Designing a nanobody against a 2'-5' RNA ligase

The target is a 2'-5' RNA ligase, or possibly one domain of it, from the Terrabacteria group.

Target sequence: MHGIVSLLPQPYYKEVESIWNKLEKEIGLTGVRVTPYPHFSWQIAESYDMDKLINVFEDIAVCTKPFEVKTTGIGLFTGKSPVVFIPVVKDVQLLKFHYSIWERLKQVGEDISDYYSPQSWVPHISLAYEDVTKENIGKVLKKLSFMDFSWSFEVDNISFIYEPNGQIGEVKYRIDFKR

The binder is a 126-residue nanobody (VHH).

Starting sequence: QVQLQESGGGLVQAGGSLRLSCAASGSGFGFIYMGWYRQAPGKEREFVAGILRGGTTFYADSVKGRFTISRDNAKNTVYLQMNSLKPEDTAVYYCAVSNEVSLSSIYVDEDDNYYWGQGTQVTVSS

A model of the two together, with the target as the first chain:
Amino acid sequence: MHGIVSLLPQPYYKEVESIWNKLEKEIGLTGVRVTPYPHFSWQIAESYDMDKLINVFEDIAVCTKPFEVKTTGIGLFTGKSPVVFIPVVKDVQLLKFHYSIWERLKQVGEDISDYYSPQSWVPHISLAYEDVTKENIGKVLKKLSFMDFSWSFEVDNISFIYEPNGQIGEVKYRIDFKR
Amino acid sequence: QVQLQESGGGLVQAGGSLRLSCAASGSGFGFIYMGWYRQAPGKEREFVAGILRGGTTFYADSVKGRFTISRDNAKNTVYLQMNSLKPEDTAVYYCAVSNEVSLSSIYVDEDDNYYWGQGTQVTVSS
């Protein structure tokens, strides 16, 4: 599935890459590297009408100034394949921006994931994905639970990750907002 | 691999017109940004005009009202219509394309993110 995302700015882009490297080296986790760009997602869909998507993308970028977000702690999505992540704090500004772009992007996508809808959305930066098991989750949590994930940074871009099923994602488009 | 083919340069008298073209290949979805830059002898390369895939345009103050940028997305081609040419417009004109662009610095040459053409000479005689 493809993603409309914001890529993390430095130094947190490198911080997440460092965490991915530690989890790989010490625990053997590599599932998160299907999308090897530290980010959080606004919308995920099976496909998009690319010409219409680019027009919406451009309009969003020319009308948006960079804005601050904060993170706190770690979180876990439970189920058959748990996800360990850094939650992005859902404040009023983040919620307003997400709501403002959601319907426009939905109009140009097909098979949109409802997990990313404004009503259901838990904004997050993935640390471990797909290969978290009963055998390794304890090691993952011991590694991460005593680290500091209280970050503050600007969201300064909108980007498109092209990720066909069974393939590594690729950043196809990126526009940095006008300051 | 990205390839750029520029055309349309030449010699023209002041007050005349030229139309530059740049055809781009090597991206399946095309490029989000296409632009024109120029470099006169002994000067730094400077921004002339830029256009996003959706049609948003940007112009240097020195060319506003005289130059018009446009693009044909089906052909992955960007055009620069240059009217009311002045001797000060004499330069090598380069096209540039990218799928990564900063709207805060579109007026600045960003070598790491842009693919550049070889340039086409425009000479405006008085």

Numbering runs sequentially along each chain and follows no antibody scheme. The target site combines helical residues from M50 to V62, strand residues including Y162 and K172 to D176, and the tail from F177 to R179. At the start, the binder's CDR1 loop spans helix and strands, CDR2 faces the helical surface, and CDR3 runs alongside the last strand.

Every structure here, and every gain, loss or tie, is computed rather than measured. Each variant is made from the template, meaning the best design so far, and all substitutions are in the binder.

1. What does L103P do in CDR3? Result: The variant is a poorer predicted binder. Leucine rests against target A61, V62, I175 and K178 and forms a backbone hydrogen bond with target D176, whereas proline only lies against D176. Proline has neither leucine's reach nor a backbone NH, and a new hydrogen bond from binder S102 to target D176 apparently cannot compensate.

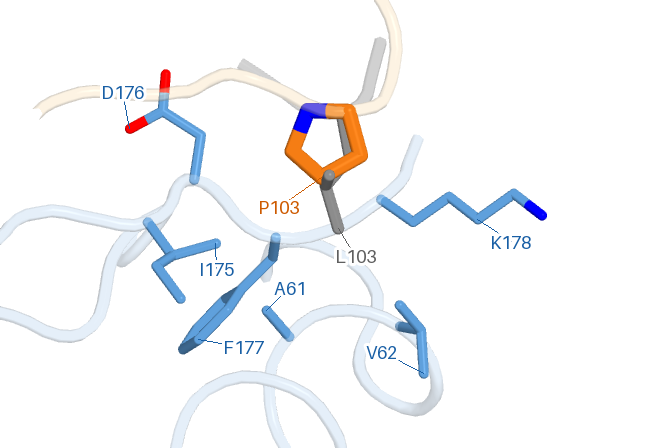
L103P beside target A61, V62, I175 and D176, with the old side chain gray, the new one orange and target residues blue. The close-ups each come from a single predicted structure, whose polar contacts are dashed; the text follows the consensus of the predictions, so the two can differ.

2. How do G30I in CDR1, G55A in CDR2, and S102P and S104I in CDR3 fare together? Result: They come out far behind in the prediction, with no reliable binding position. In the template, the glycines graze target Y173 and E58, while the serines meet target D176 and the tail backbone. Isoleucine lacks serine's hydrogen-bonding hydroxyl, but any of the substitutions could be responsible.

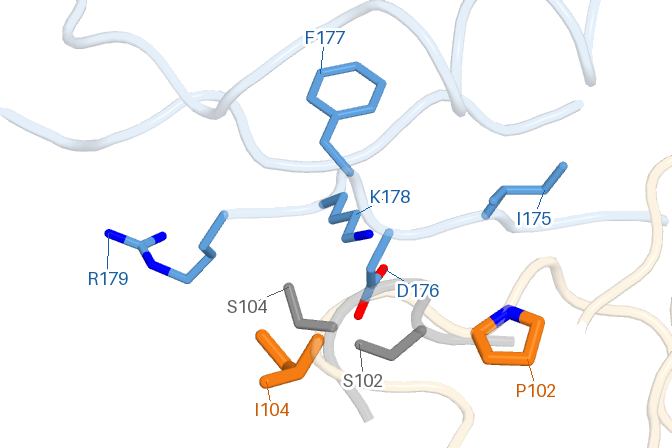
S104I and S102P laid onto the earlier design's pose, near target D176, F177 and R179.

3. What about G30P in CDR1 with R53Y in CDR2? Result: The modelled interaction gets stronger, and this variant becomes the template. Where glycine only brushed target Y173, proline hydrogen-bonds to it through the backbone and leans on target I54. Tyrosine trades arginine's salt bridge with target D51 for a hydrogen bond and lies across D51, I54 and N55. A stiffer loop and broader helix coverage may both help, though their effects cannot be separated.

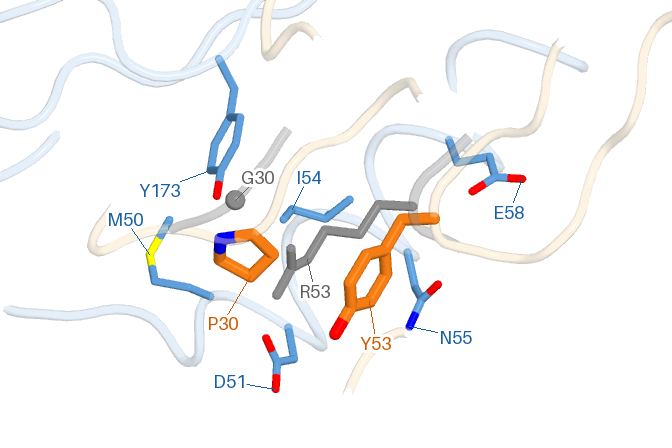
R53Y and G30P with target D51, I54, N55 and Y173.

4. What follows from P30Y in CDR1 and L52P in CDR2? Result: The variant is much less likely to bind, by the model, which cannot place it with confidence. The replaced proline touched target I54, and the leucine touched target E58. Tyrosine may be too bulky, or the new proline may distort CDR2.

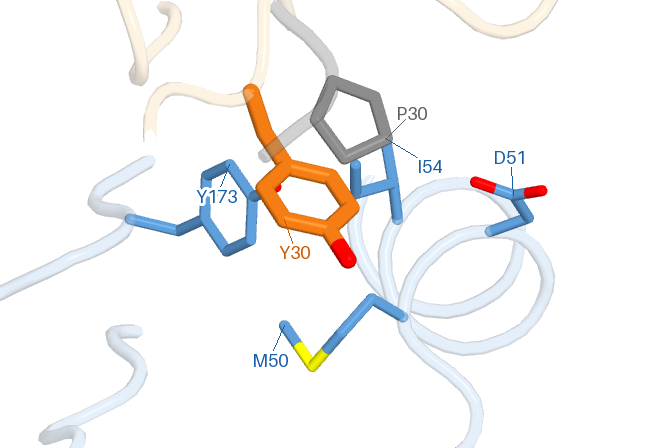
P30Y laid onto the earlier design's pose, near target M50, I54 and Y173.

5. How does CDR3 respond to V101S and S102N? Result: The pair is predicted to be strongly deleterious, and no dependable complex emerges. In the template, binder V101 pairs its backbone with target R174 and D176 and covers target I175, while binder S102 meets D176. Valine is nonpolar and favors strands, so losing it may loosen this pairing, although asparagine could also contribute.

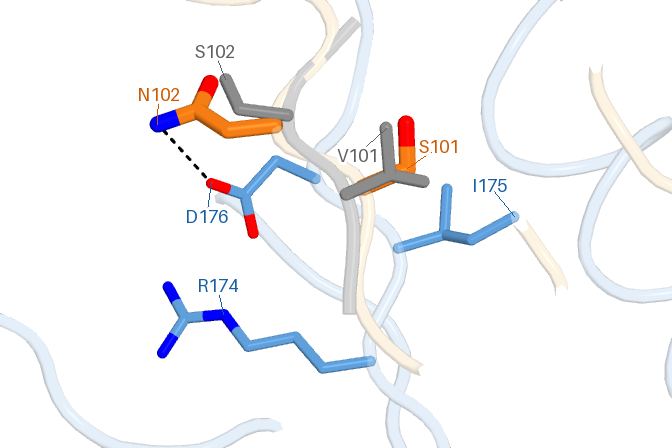
V101S and S102N beside target R174, I175 and D176.

6. What happens with Y53K in CDR2 and N99H in CDR3? Result: The combination is predicted to be about neutral, and the template stays. Lysine keeps contact with target D51 and I54, forms a salt bridge with D51, and hydrogen-bonds to the D51 backbone and target N55. Histidine, like asparagine, touches target Y173 and pairs backbones with target R174. Preserving these roles may explain the tie.

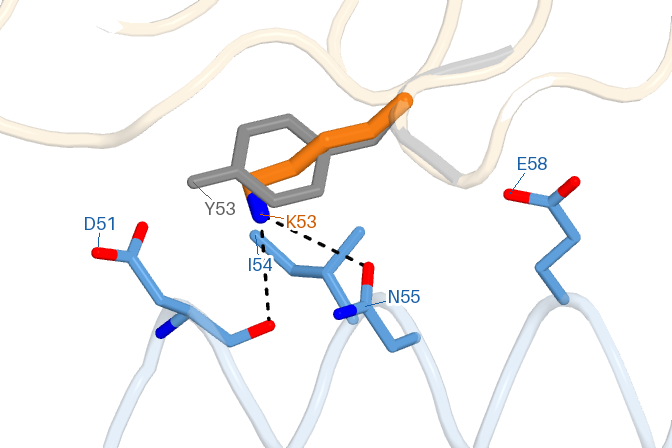
Y53K with target D51, I54, N55 and E58.

7. Where do L52R and Y53K in CDR2, plus S102E and L103W in CDR3, leave the design? Result: It is a far poorer predicted binder, with no trustworthy placement. The original CDR2 residues met the target helix, and the CDR3 pair met target D176 and the patch around V62. Glutamate might repel D176 and tryptophan might overfill the patch, but neither is tested alone.

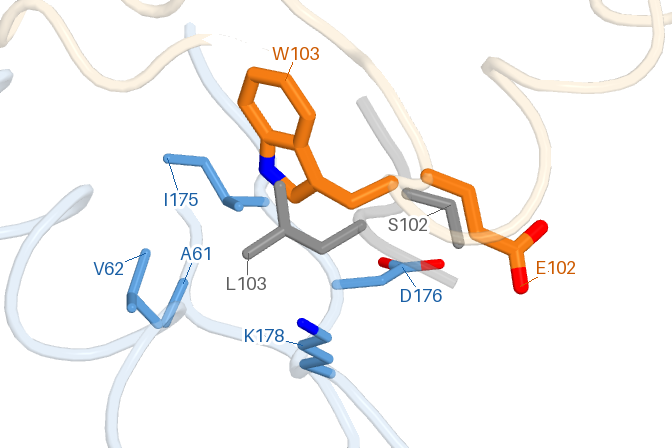
L103W and S102E laid onto the earlier design's pose, near target A61, V62 and D176.

8. What comes of F29I, G54H, T56V and L103V, spread over all three loops? Result: The modelled interaction gets much weaker, and its geometry is uncertain. Binder F29 had rested on target M50, Y162, K172 and Y173, and binder G54 and T56 had hydrogen-bonded to target E58. Smaller side chains at 29 and 103, bulk at 54 and the missing hydroxyl at 56 are all plausible costs.

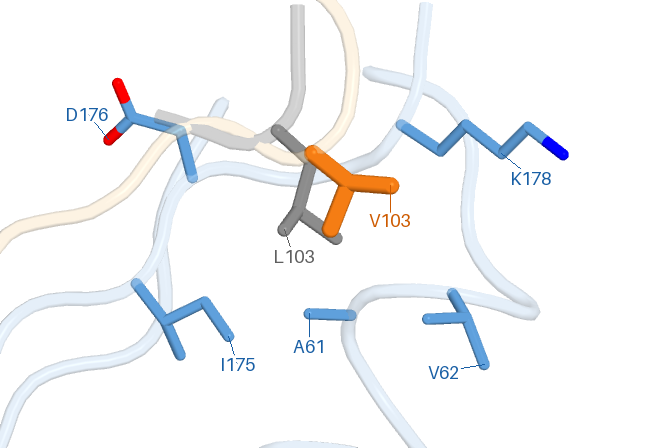
L103V with target A61, V62, I175 and K178.

9. What is the effect of S102G in CDR3? Result: It comes out ahead in the prediction and is carried forward. Serine sat against target D176, which glycine scarcely reaches, so these contacts do not explain the gain. Glycine's backbone freedom may help its neighbors settle along the target strand.

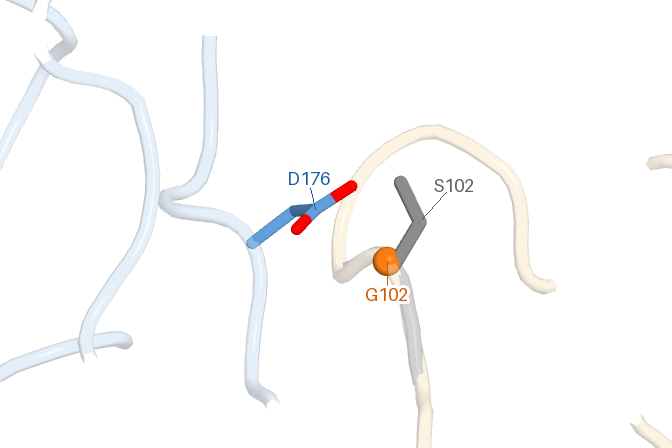
S102G beside target D176.

10. How do P30L, L52N, Y53R and L103W act across the three loops? Result: By the model, binding becomes far less likely, with no convincing arrangement. The replaced residues touched target I54, E58, D51 and V62, respectively, among others. Arginine at 53 was accommodated in the starting design, so suspicion falls more on the other substitutions.

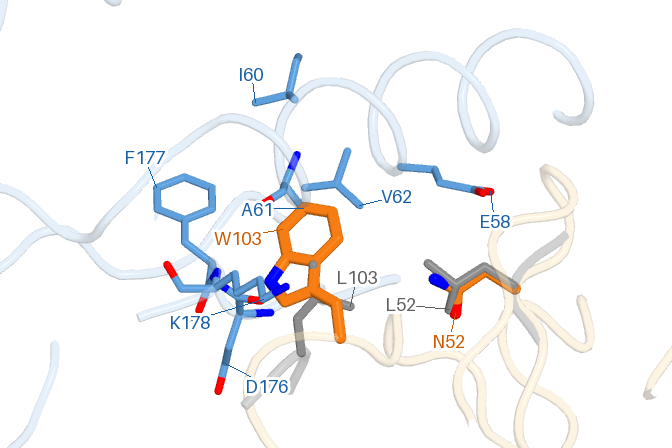
L103W and L52N laid onto the earlier design's pose, near target E58, A61, V62 and K178.

11. What does G54S do in CDR2? Result: It is predicted to be deleterious. Serine keeps glycine's backbone hydrogen bond to target E58 and adds a side-chain bond, and the backbone of binder Y53 also engages E58. However, binder T56 loses its bonds to E58, and binder L103 its backbone bond to target D176. The new bonds seem to be worth less than those displaced.

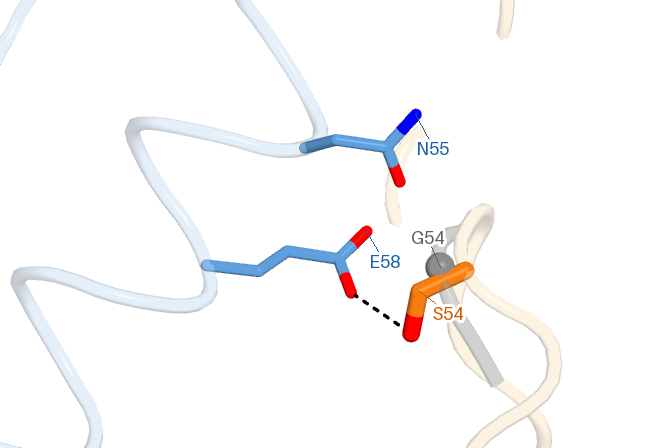
G54S with target N55 and E58.

12. How does P30L fare alone in CDR1? Result: The variant falls far behind in the prediction. Leucine touches target M50, I54 and Y173 but lacks proline's backbone bond to Y173, and binder F29 loses contact with target M50, Y162 and K172. The larger side chain appears to dislodge its aromatic neighbor.

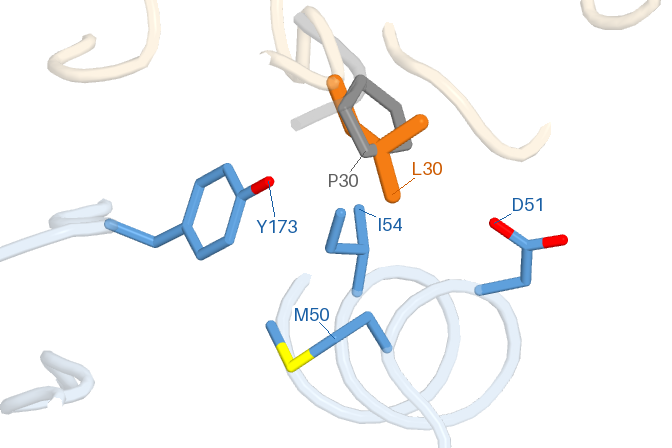
P30L with target M50, I54 and Y173.

13. What about Y53D in CDR2? Result: This is a much poorer predicted binder, which the model cannot position reliably. Tyrosine hydrogen-bonded to target D51 and covered target I54 and N55. Aspartate probably repels D51, and it lacks the length that lets tyrosine, arginine and lysine reach I54.

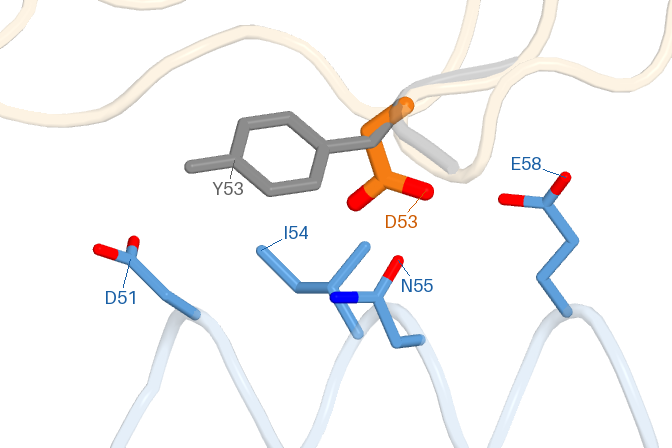
Y53D laid onto the earlier design's pose, near target D51, I54, N55 and E58.

14. What do T56V in CDR2 and S104L in CDR3 bring? Result: The modelled interaction weakens greatly, leaving no well-defined complex. Threonine hydrogen-bonded to target E58, and serine to the backbone of target R179. Neither new side chain can form such bonds, which suggests that one or both positions need a polar group.

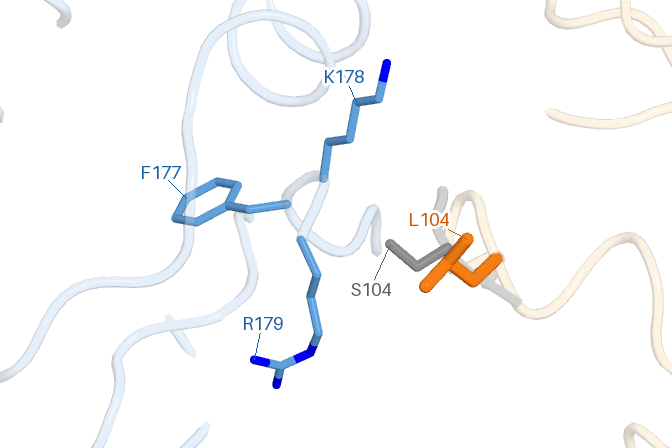
S104L beside target F177, K178 and R179.

15. How does L103I in CDR3 compare? Result: The variant comes out roughly level in the prediction, so leucine stays. Isoleucine meets the same target residues, A61, V62, I175 and K178, and retains the backbone bond to D176. This patch seems to accept either shape of a medium-sized nonpolar side chain.

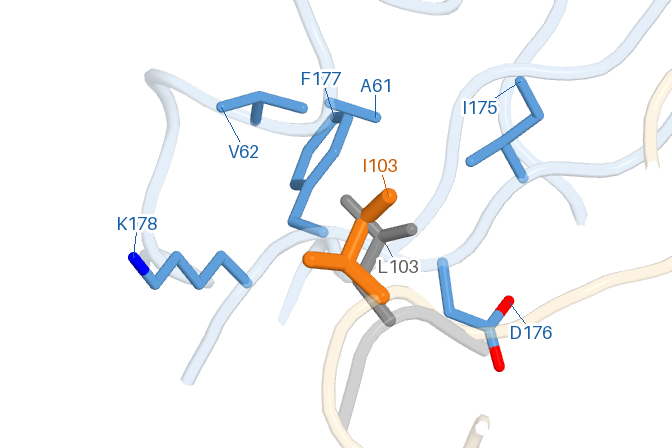
L103I with target A61, V62, I175 and K178.

16. What happens when CDR3 takes E100I, S104D, D109V and E110D? Result: The variant is a better predicted binder and becomes the template. Isoleucine lies against target R174, as glutamate did. Aspartate at 104 keeps a hydrogen bond to the target R179 backbone and adds contact with target K178, whose positive charge may suit it. Positions 109 and 110 have no consistent target contact before or after, and no substitution can be credited individually.

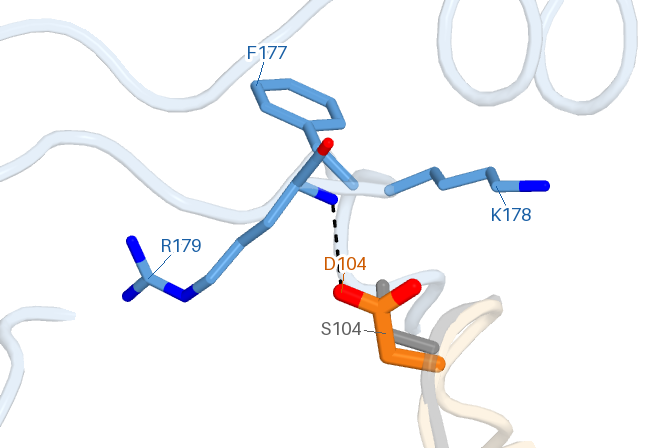
S104D beside target F177, K178 and R179.

17. What does G102S do in this altered CDR3? Result: The modelled interaction gets weaker, so glycine remains. Serine restores closer contact with target D176, but binder V101 loses its contact with target I175, and binder T56 its hydrogen bonds to target E58. As in variant 9, glycine may matter for how it lets other residues sit.

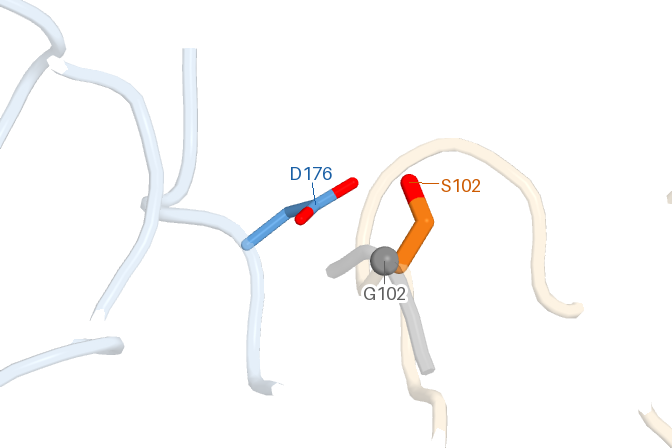
G102S beside target D176.

The best design overall is variant 16, which carries G30P, R53Y, E100I, S102G, S104D, D109V and E110D. It is a far better predicted binder than the starting design, and its interface is modelled with confidence.

Final sequence: QVQLQESGGGLVQAGGSLRLSCAASGSGFPFIYMGWYRQAPGKEREFVAGILYGGTTFYADSVKGRFTISRDNAKNTVYLQMNSLKPEDTAVYYCAVSNIVGLDSIYVVDDDNYYWGQGTQVTVSS

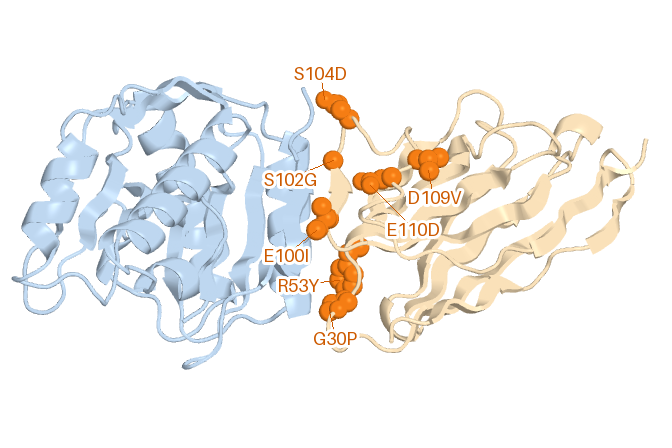
The final complex, with the target pale blue, the binder pale orange and side chains that differ from the start as orange spheres.

What does this target want from a binder? In CDR1, the predictions favor nonpolar cover for target M50, I54, Y162 and Y173, supplied by binder F29, P30 and I32. In CDR2, they favor a long side chain at 53 that can bond to target D51 and reach I54, with binder L52, G54 and T56 gathered around target E58.

In CDR3, they favor backbone pairing of binder positions 99, 101 and 103 with target R174 and D176. The best design supports this with valine at 101, glycine at 102, leucine at 103 (where isoleucine is also tolerated) and a polar residue, aspartate, at 104.

The predictions argue against leucine at 30, aspartate at 53, serine at 54 or 102, and proline at 103. Less certainly, because the evidence comes from combined substitutions, they also discourage tryptophan at 103 and nonpolar side chains at 56 and 104.